# Antibody Fv design against small, acid-soluble spore protein I

The target is small, acid-soluble spore protein I from Paenibacillaceae.

Target sequence: MPIQLTLRQAIMQRMKGKSEEELKEVINDSIGGQEQVLPGLGVLFEVIWENGNPELHEQLVHTLEEHLK

Starting Fv, numbered sequentially along each chain: VH: EVQLVESGGGLVQPGGSLRLSCAASGFDFELHIIHWVRQAPGKGLEWVASIMAFFDATYYADSVKGRFTISADTSKNTAYLQMNSLRAEDTAVYYCARNKGGRGFAYWGQGTLVTVSS VL: DIQMTQSPSSLSASVGDRVTITCRASQSINDRLAWYQQKPGKAPKLLIYSASSLQSGVPSRFSGSRSGTDFTLTISSLQPEDFATYYCQQYLIFPITFGQGTKVEIK

Here is the predicted structure of the unmutated complex.
């Protein structure tokens, strides 16, 4: 049996060495696509949140709240 | 310019194996979702398999699960479809296509013919 | 799995005719519906995405519409180059599924 990575582990490994433009490309190509990309986008969001400051967190939540009204 | 070129098709006996290639140019294969879609002679389109390299995930049609394996070599910017235990009903033109987010399959290769016959 | 039921399986029409092809999804796919044109010996060509958005380079005589899980491709005035087979496709969720195809033939 090959070693299986968790989703978080796999995505963290794929992110290593990616430029900002490459990360934008994968995110943009995933938006509006197959439902099965959503867990992967969720890991990317988790990384952004865990490494962001309180100001970023407030901006992210505000954006969500504005679009849910 | 985005291009996809399939290769590796041919004549093979039932129970045999064949590996198809989808060489990508004009984009980084690892950052996009690649699909294999096949079309038996005179028939419609059938999705076969997909690879989401960045998300480390693969998906297969029930008709090919356990027999076909999709993979990627990012250093060669190429996807592969390893087809084992081939059957007559696997005879088809095999296309690779690239996902374009919410815009469907905008890019297709020219196809490669696989004939499974004794 | 989401089944795509396309009708008719074939039709005959004359240049200038209005042609309508329908496709029904077995469950909600939102607007993740594409239409493709295919000529013999060629790869499919994307015509319509997101149910009603026209792909770049596709003539404006092609249009798509949605009512719930019913989708329609319309060719407003059939041209000689439009004789081909047309497929609908849901691309919301794996497994990706296509309609059976509609062959549009010259009358």
């Amino acid at each position: 049996m090959p070693i299986q990575l968790t989703l978080r582990q796999a995505i963290m490994q794929r992110m290593k060495g990616k430029s900002e433009e490459e990360l934008k490309e994968v995110i943009n190509d995933s938006i509006g696509g197959q439902e099965q990309v959503l867990p992967g986008l969720g890991v990317l969001f988790e990384v952004i949140w865990e490494n962001g400051n309180p100001e970023l967190h407030e901006q992210l939540v505000h954006t969500l709240e504005e679009h849910l009204k | 310019e985005v291009q996809l070129v399939e290769s590796g098709g041919g004549l093979v006996q039932p129970g045999g194996s064949l590996r198809l290639s989808c060489a990508a140019s004009g984009f980084d294969f690892e950052l996009h979702i690649i699909h294999w879609v096949r079309q038996a002679p005179g028939k419609g389109l059938e999705w076969v398999a997909s690879i989401m390299a960045f998300f480390d995930a693969t998906y297969y049609a029930d008709s090919v699960k356990g027999r076909f394996t999709i993979s990627a070599d990012t250093s060669k910017n190429t996807a592969y479809l390893q087809m084992n235990s081939l059957r007559a009903e696997d005879t088809a033109v095999y296309y690779c296509a690239r996902n374009k987010g919410g815009r469907g399959f905008a890019y297709w290769g020219q196809g490669t013919l696989v004939t499974v016959s004794s | 799995d989401i089944q795509m039921t396309q009708s008719p399986s074939s039709l005959s029409a004359s240049v200038g005719d209005r042609v309508t092809i329908t496709c029904r999804a077995s469950q909600s796919i939102n607007d993740r519906l594409a239409w493709y044109q295919q000529k013999p010996g060629k790869a499919p060509k994307l015509l319509i995405y997101s149910a009603s958005s026209l792909q770049s380079g596709v003539p404006s005589r092609f249009s798509g519409s949605r009512s719930g899980t019913d989708f329609t491709l319309t060719i407003s005035s059939l041209q000689p180059e439009d004789f081909a087979t047309y497929y609908c496709q849901q691309y919301l969720i794996f497994p990706i599924t296509f309609g059976q195809g509609t062959k549009v033939e010259i009358k």

All structures and outcomes here are computed predictions, and none has been tested experimentally.

## Heavy-chain D28Q and light-chain I93S

According to the prediction, heavy-chain D28Q with light-chain I93S makes the binder better at holding the target. Heavy-chain D28 sits near target E22, a like charge, whereas neutral Q28 hydrogen-bonds to it. Light-chain position 93 trades packing on target E35 for a hydrogen bond to Q36. Either change could explain the gain, which comes despite heavy-chain E30 losing its salt bridge to target R14. This mutant becomes the parent.

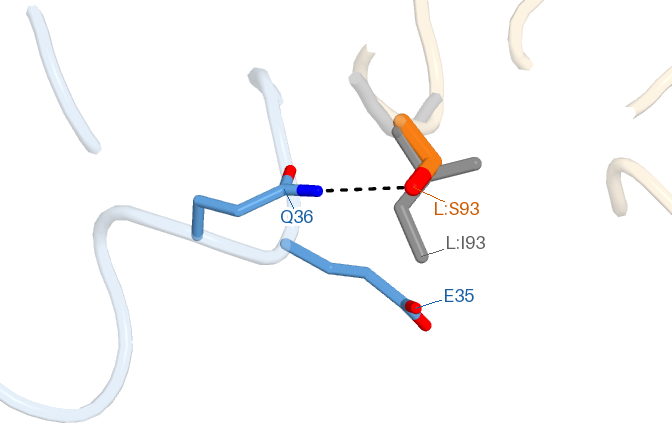
Light-chain I93S near target E35 and Q36, with the old side chain gray, the new one orange and target residues blue. Here and below, any dashes link polar atoms that lie close in one sampled model; the description keeps to bonds found in a majority of the models.

## Heavy-chain F55I and light-chain F94I

After heavy-chain F55I and light-chain F94I, the predicted affinity is higher. Heavy-chain F55 packs against target I11, V26, S30 and G40; the smaller I55 rests on V37. Light-chain I94 gives up packing on target Q34 but keeps its contacts with Q36. Heavy-chain I33 and M52 pick up new packing, so removing the rings may let the surrounding loops settle closer. Both changes carry forward.

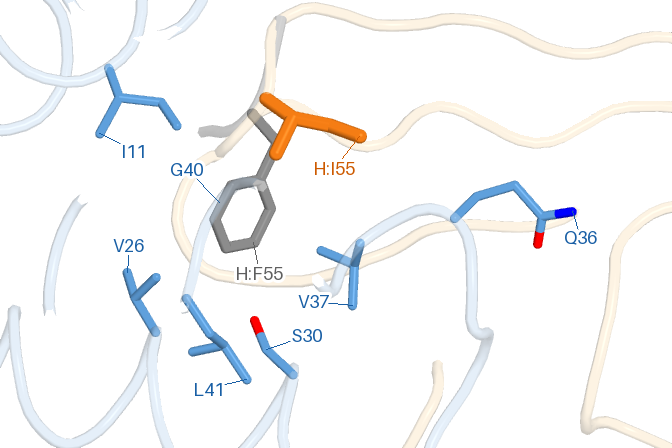
Heavy-chain F55I with target I11, V26, S30, V37 and G40.

## Heavy-chain D56E and light-chain L92I

As far as binding goes, heavy-chain D56E with light-chain L92I is predicted to be detrimental. Heavy-chain E56 keeps the salt bridge to target R14 and adds packing on A10, while light-chain I92 touches target E35 just as leucine does. These contacts do not explain the loss. The parent stays.

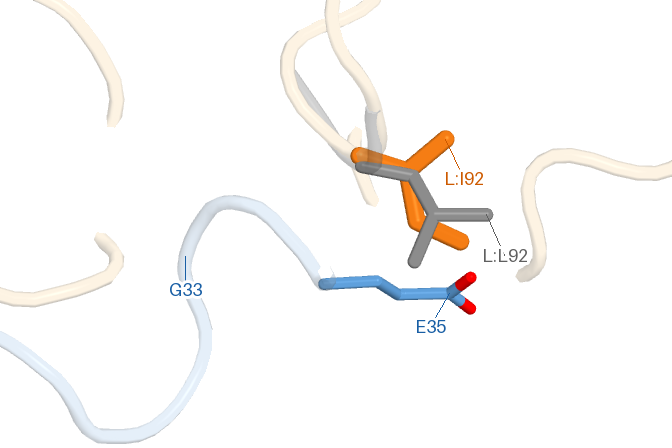
Light-chain L92I beside target G33 and E35.

## Heavy-chain M52W and N99S, light-chain L92R

The model has heavy-chain M52W and N99S with light-chain L92R holding the target far less well, and cannot place the mutant reliably. In the parent, heavy-chain M52 lies against target Q34, Q36 and V37, heavy-chain N99 hydrogen-bonds to Q34, and light-chain L92 contacts E35. Tryptophan may crowd this stretch, or serine fall short of it. The changes are dropped.

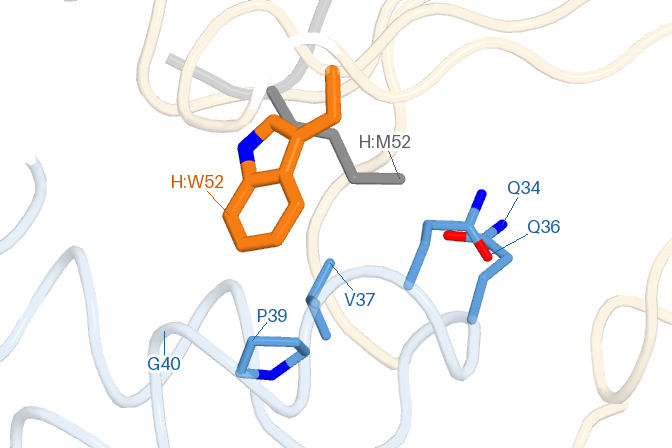
Heavy-chain M52W near target Q34, Q36 and V37.

## Heavy-chain A53F and F54W, light-chain R32Y

With heavy-chain A53F and F54W and light-chain R32Y, computed affinity rises. Heavy-chain F53 keeps its backbone hydrogen bond to target R14 and now packs against that residue too. Heavy-chain W54 retains the phenylalanine's contacts with target I11, M15, V26, V37, G40 and L44, reaches L41 and hydrogen-bonds to S30. An indole suits such a site, offering a broad nonpolar face and an NH donor.

Light-chain Y32 still packs on target G32 but loses arginine's hydrogen bond to its backbone. Credit cannot be divided among the changes, and all three enter the parent.

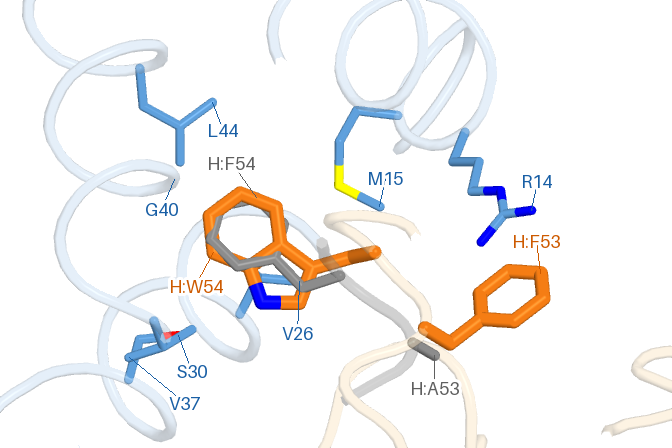
Heavy-chain F54W and A53F among target R14, M15, V26, S30, V37 and L44.

## Heavy-chain L31N and I33Y

For predicted binding, heavy-chain L31N with I33Y is strongly detrimental. Heavy-chain N31 hydrogen-bonds to target K18 and still touches V26, but loses leucine's packing on E22 and E25. Heavy-chain Y33 gains a hydrogen bond to target S30 and loses the backbone bond to D29. The links from heavy-chain Q28 to target E22 and from heavy-chain E30 to target K18 also disappear, suggesting that the new bonds cost the loop its fit. Neither change is kept.

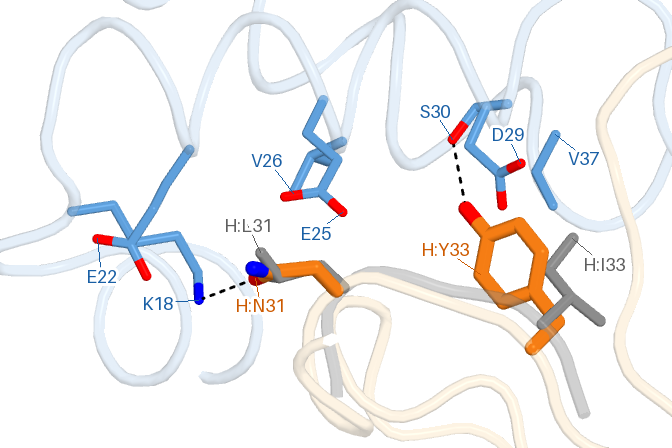
Heavy-chain L31N and I33Y with target K18, E22, E25, V26, D29 and S30.

## Heavy-chain H35E and light-chain Y91Q

Heavy-chain H35E with light-chain Y91Q leaves the binder much worse at holding the target in the prediction. Heavy-chain position 35 only grazes target Q34 either way, and light-chain Q91 adds a backbone-to-backbone bond with Q34. Elsewhere, contacts around target D29 rearrange, and heavy-chain I33 loses its hold on D29 and V37. Both positions may support the Fv's own loops, which a carboxylate or a missing ring could unsettle. The parent is unchanged.

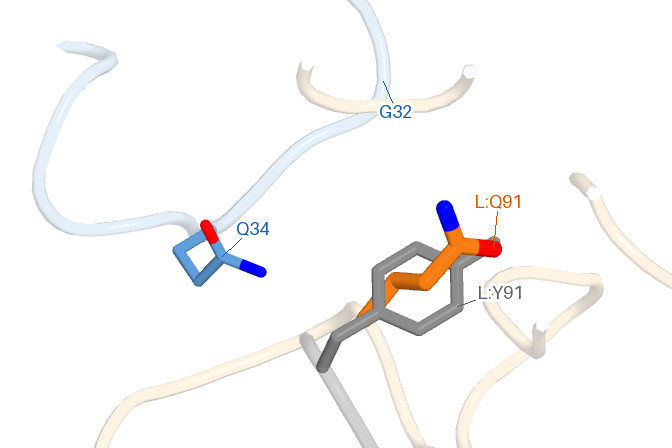
Light-chain Y91Q beside target G32 and Q34.

## Heavy-chain Y59N and N99Y

After heavy-chain Y59N and N99Y, modelled affinity is far lower. Heavy-chain position 59 exchanges packing on target Q36 for a hydrogen bond. Heavy-chain Y99 gives up the bond to target Q34, instead packing on D29 and G33 and bonding to the backbone from I31 to G33. Meanwhile heavy-chain H32 loses its bond to target E25, and heavy-chain I33 its contacts with D29 and V37. The bulky tyrosine may displace its neighbours. This mutant is set aside.

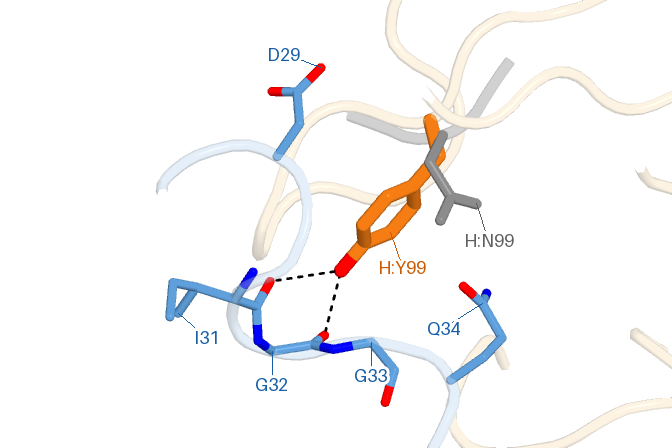
Heavy-chain N99Y with target D29 and I31 through Q34.

## Heavy-chain W54L and light-chain Y32R

Where binding is concerned, heavy-chain W54L with light-chain Y32R is expected to be harmful. Heavy-chain L54 keeps most of the nonpolar contacts but neither reaches target L41 nor bonds to S30. Heavy-chain F53 and I55 also lose packing, on target R14 and I11 respectively. Light-chain R32 regains its bond to the target G32 backbone, yet the pair loses ground. That fits a preference for tryptophan at heavy-chain 54 without isolating it. The parent keeps both aromatics.

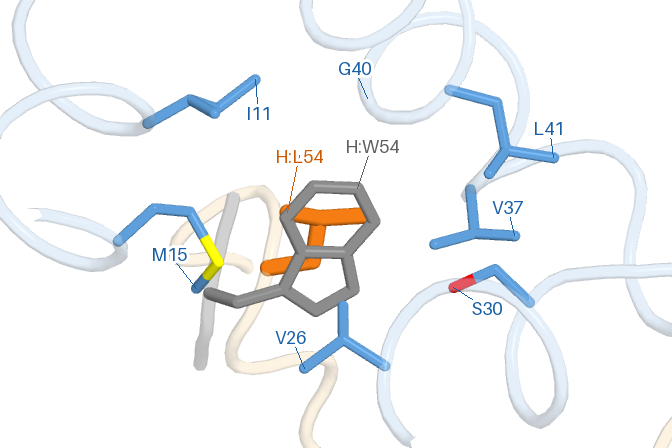
Heavy-chain W54L among target I11, M15, V26, S30, V37 and L41.

## Heavy-chain H35N and D56E

The prediction is that heavy-chain H35N with D56E greatly weakens the hold on the target. Heavy-chain N35, like histidine, hardly meets target Q34, and heavy-chain E56 again keeps the R14 salt bridge and reaches A10. The losses lie elsewhere: heavy-chain I33 leaves target V37, and light-chain Y91 no longer bonds to Q34. An indirect structural role for heavy-chain H35 is plausible, though D56E may contribute. Neither carries forward.

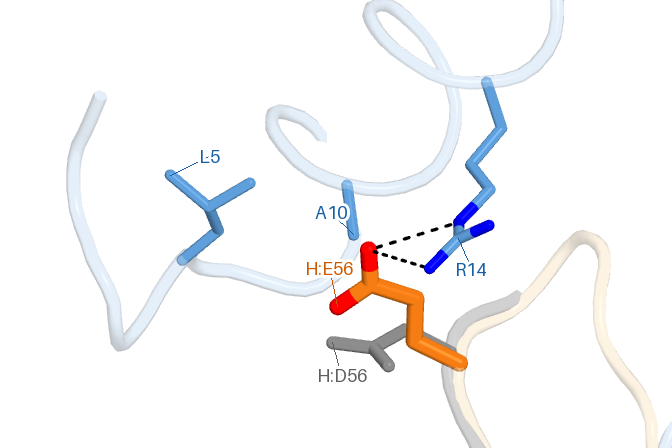
Heavy-chain D56E near target L5, A10 and R14.

## Heavy-chain F53M and G102F

Following heavy-chain F53M and G102F, predicted affinity drops sharply, and no dependable pose emerges. In the parent, heavy-chain F53 lies on target R14, while heavy-chain G102 pairs backbone to backbone with target I31. So close an approach may leave no room for a phenyl ring, although losing the aromatic at 53 could also matter. The parent stands.

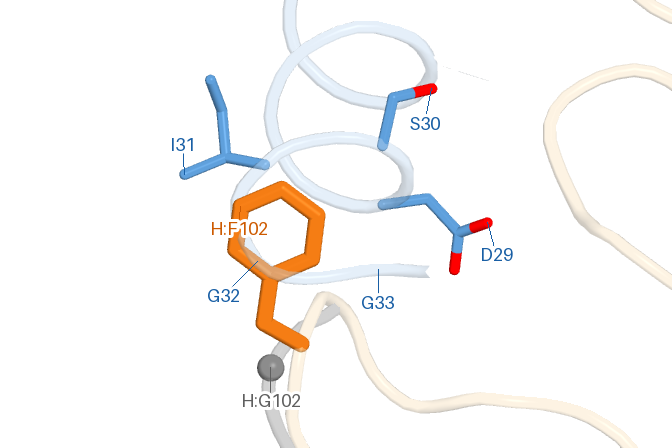
Heavy-chain G102F laid onto the parent's pose, beside target D29 through G33.

## Heavy-chain I55V and light-chain Y91R

In terms of computed binding, heavy-chain I55V with light-chain Y91R is very damaging. Heavy-chain I55 spans target L7, I11 and V37; valine, a carbon shorter, reaches only I11. Light-chain R91 bonds to the target G32 backbone and loses the backbone bond to Q34. Thinner nonpolar packing and a loosened hold on the target's loop are both possible causes. The mutant is discarded.

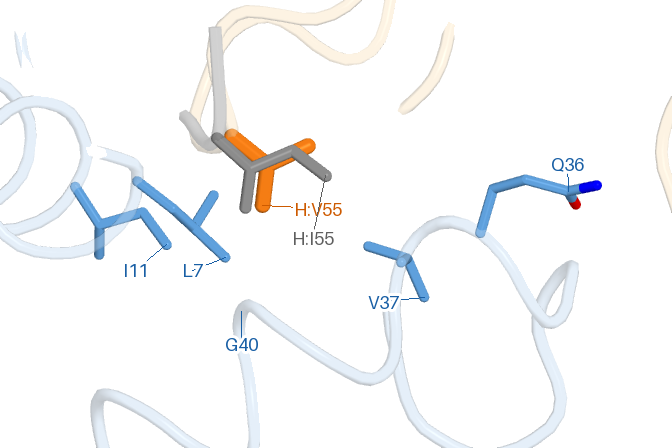
Heavy-chain I55V with target L7, I11 and V37.

## Heavy-chain L31M, D56T and Y59W

According to the model, heavy-chain L31M, D56T and Y59W make the binder far poorer at holding the target, and its placement is uncertain. Threonine cannot reproduce the salt bridge from heavy-chain D56 to target R14. The other changes reshape side chains that rest on target E22, E25 and V26 (heavy-chain L31) and on Q36 (heavy-chain Y59). No single cause can be assigned, and none of the changes is retained.

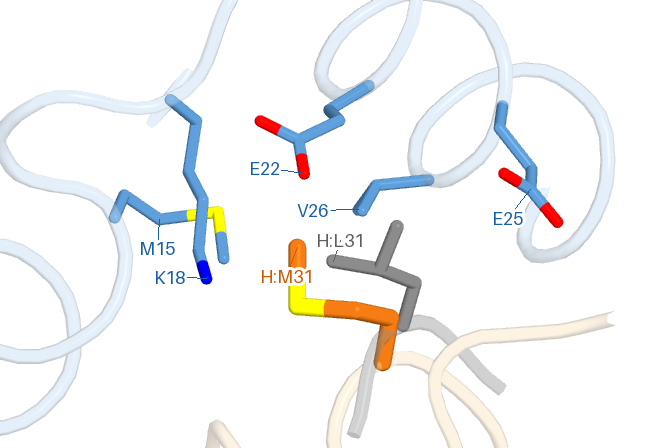
Heavy-chain L31M near target K18, E22, E25 and V26.

## Heavy-chain W54D and N99M, light-chain I96H

After heavy-chain W54D and N99M and light-chain I96H, the expected affinity is much lower, with no trustworthy pose. Aspartate at heavy-chain 54 would put a charge into the target's nonpolar pocket, which is usually costly. The other changes remove the heavy-chain amide that bonds to target Q34 and the light-chain isoleucine that packs against it. The parent remains.

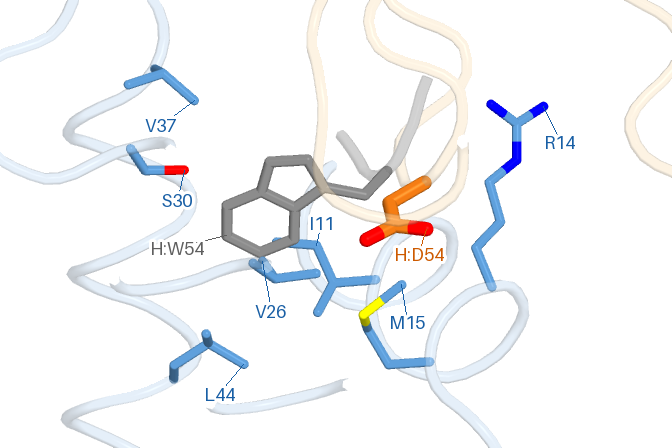
Heavy-chain W54D laid onto the parent's pose, among target I11, M15, V26, V37 and L44.

## Heavy-chain I33L and H35M, light-chain S93E

For binding, heavy-chain I33L and H35M with light-chain S93E are predicted to be highly detrimental, and the complex cannot be modelled with confidence. In the parent, heavy-chain I33 contacts target D29 and V37, heavy-chain H35 skims Q34, and light-chain S93 bonds to Q36. Leucine or methionine may disturb local packing, and the new glutamate could repel target E35. All three are dropped.

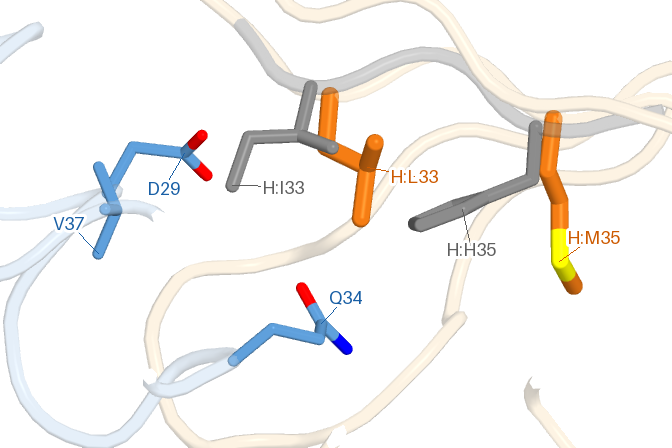
Heavy-chain I33L and H35M with target D29, Q34 and V37.

## Heavy-chain D56R and Y59W

By the prediction, heavy-chain D56R with Y59W makes the binder far worse at holding the target, again without a reliable pose. Arginine replaces the acidic partner of target R14 with a like charge, so repulsion is a reasonable inference. Tryptophan may also fit poorly where heavy-chain Y59 packs on target Q36. The parent is kept.

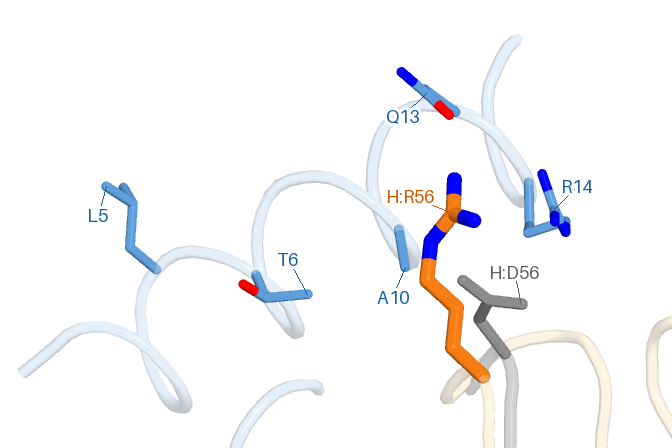
Heavy-chain D56R near target A10, Q13 and R14.

## The resulting design

The best design carries heavy-chain D28Q, A53F, F54W and F55I with light-chain R32Y, I93S and F94I. It is predicted to bind far better than the starting Fv, and its interface is modelled with confidence.

Final sequence: VH: EVQLVESGGGLVQPGGSLRLSCAASGFQFELHIIHWVRQAPGKGLEWVASIMFWIDATYYADSVKGRFTISADTSKNTAYLQMNSLRAEDTAVYYCARNKGGRGFAYWGQGTLVTVSS VL: DIQMTQSPSSLSASVGDRVTITCRASQSINDYLAWYQQKPGKAPKLLIYSASSLQSGVPSRFSGSRSGTDFTLTISSLQPEDFATYYCQQYLSIPITFGQGTKVEIK

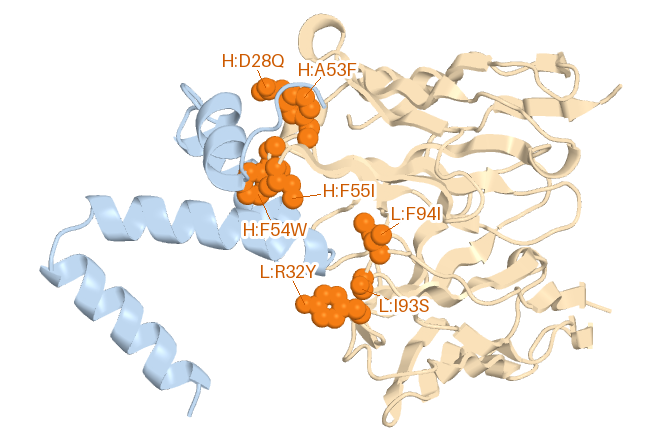
The final complex, with the target pale blue, the binder pale orange and side chains that differ from the start as orange spheres.

## What the predictions favor against this target

Every mutant combines changes, so these preferences are inferred from combinations. On the target's helices, the predictions favor a large aromatic, tryptophan at heavy-chain 54, in the pocket formed by I11, M15, V26, V37, L41 and L44, with a hydrogen bond to S30. Isoleucine suits heavy-chain 55. Target R14 is best met by heavy-chain F53 and the short acid D56.

Along target E22, E25 and D29, they favor neutral hydrogen-bonding groups at heavy-chain Q28 and H32, with nonpolar L31 and I33 alongside and heavy-chain E30 pairing with target K18.

Target I31 through Q36 is held largely by backbone-mediated hydrogen bonds, from heavy-chain G102 and light-chain Y91, L92 and I94. Small polar side chains at heavy-chain N99 and light-chain S93 complete that network, and heavy-chain M52 and Y59 and light-chain Y32 and I96 supply packing.

The predictions argue against charge in the pocket, like charges facing target R14 or E22, and added bulk at heavy-chain 52, 99 or 102. Heavy-chain H35 and light-chain Y91 are best left alone, since every mutant replacing either fares far worse. New hydrogen bonds offer no assurance of better predicted binding when neighbouring contacts are lost.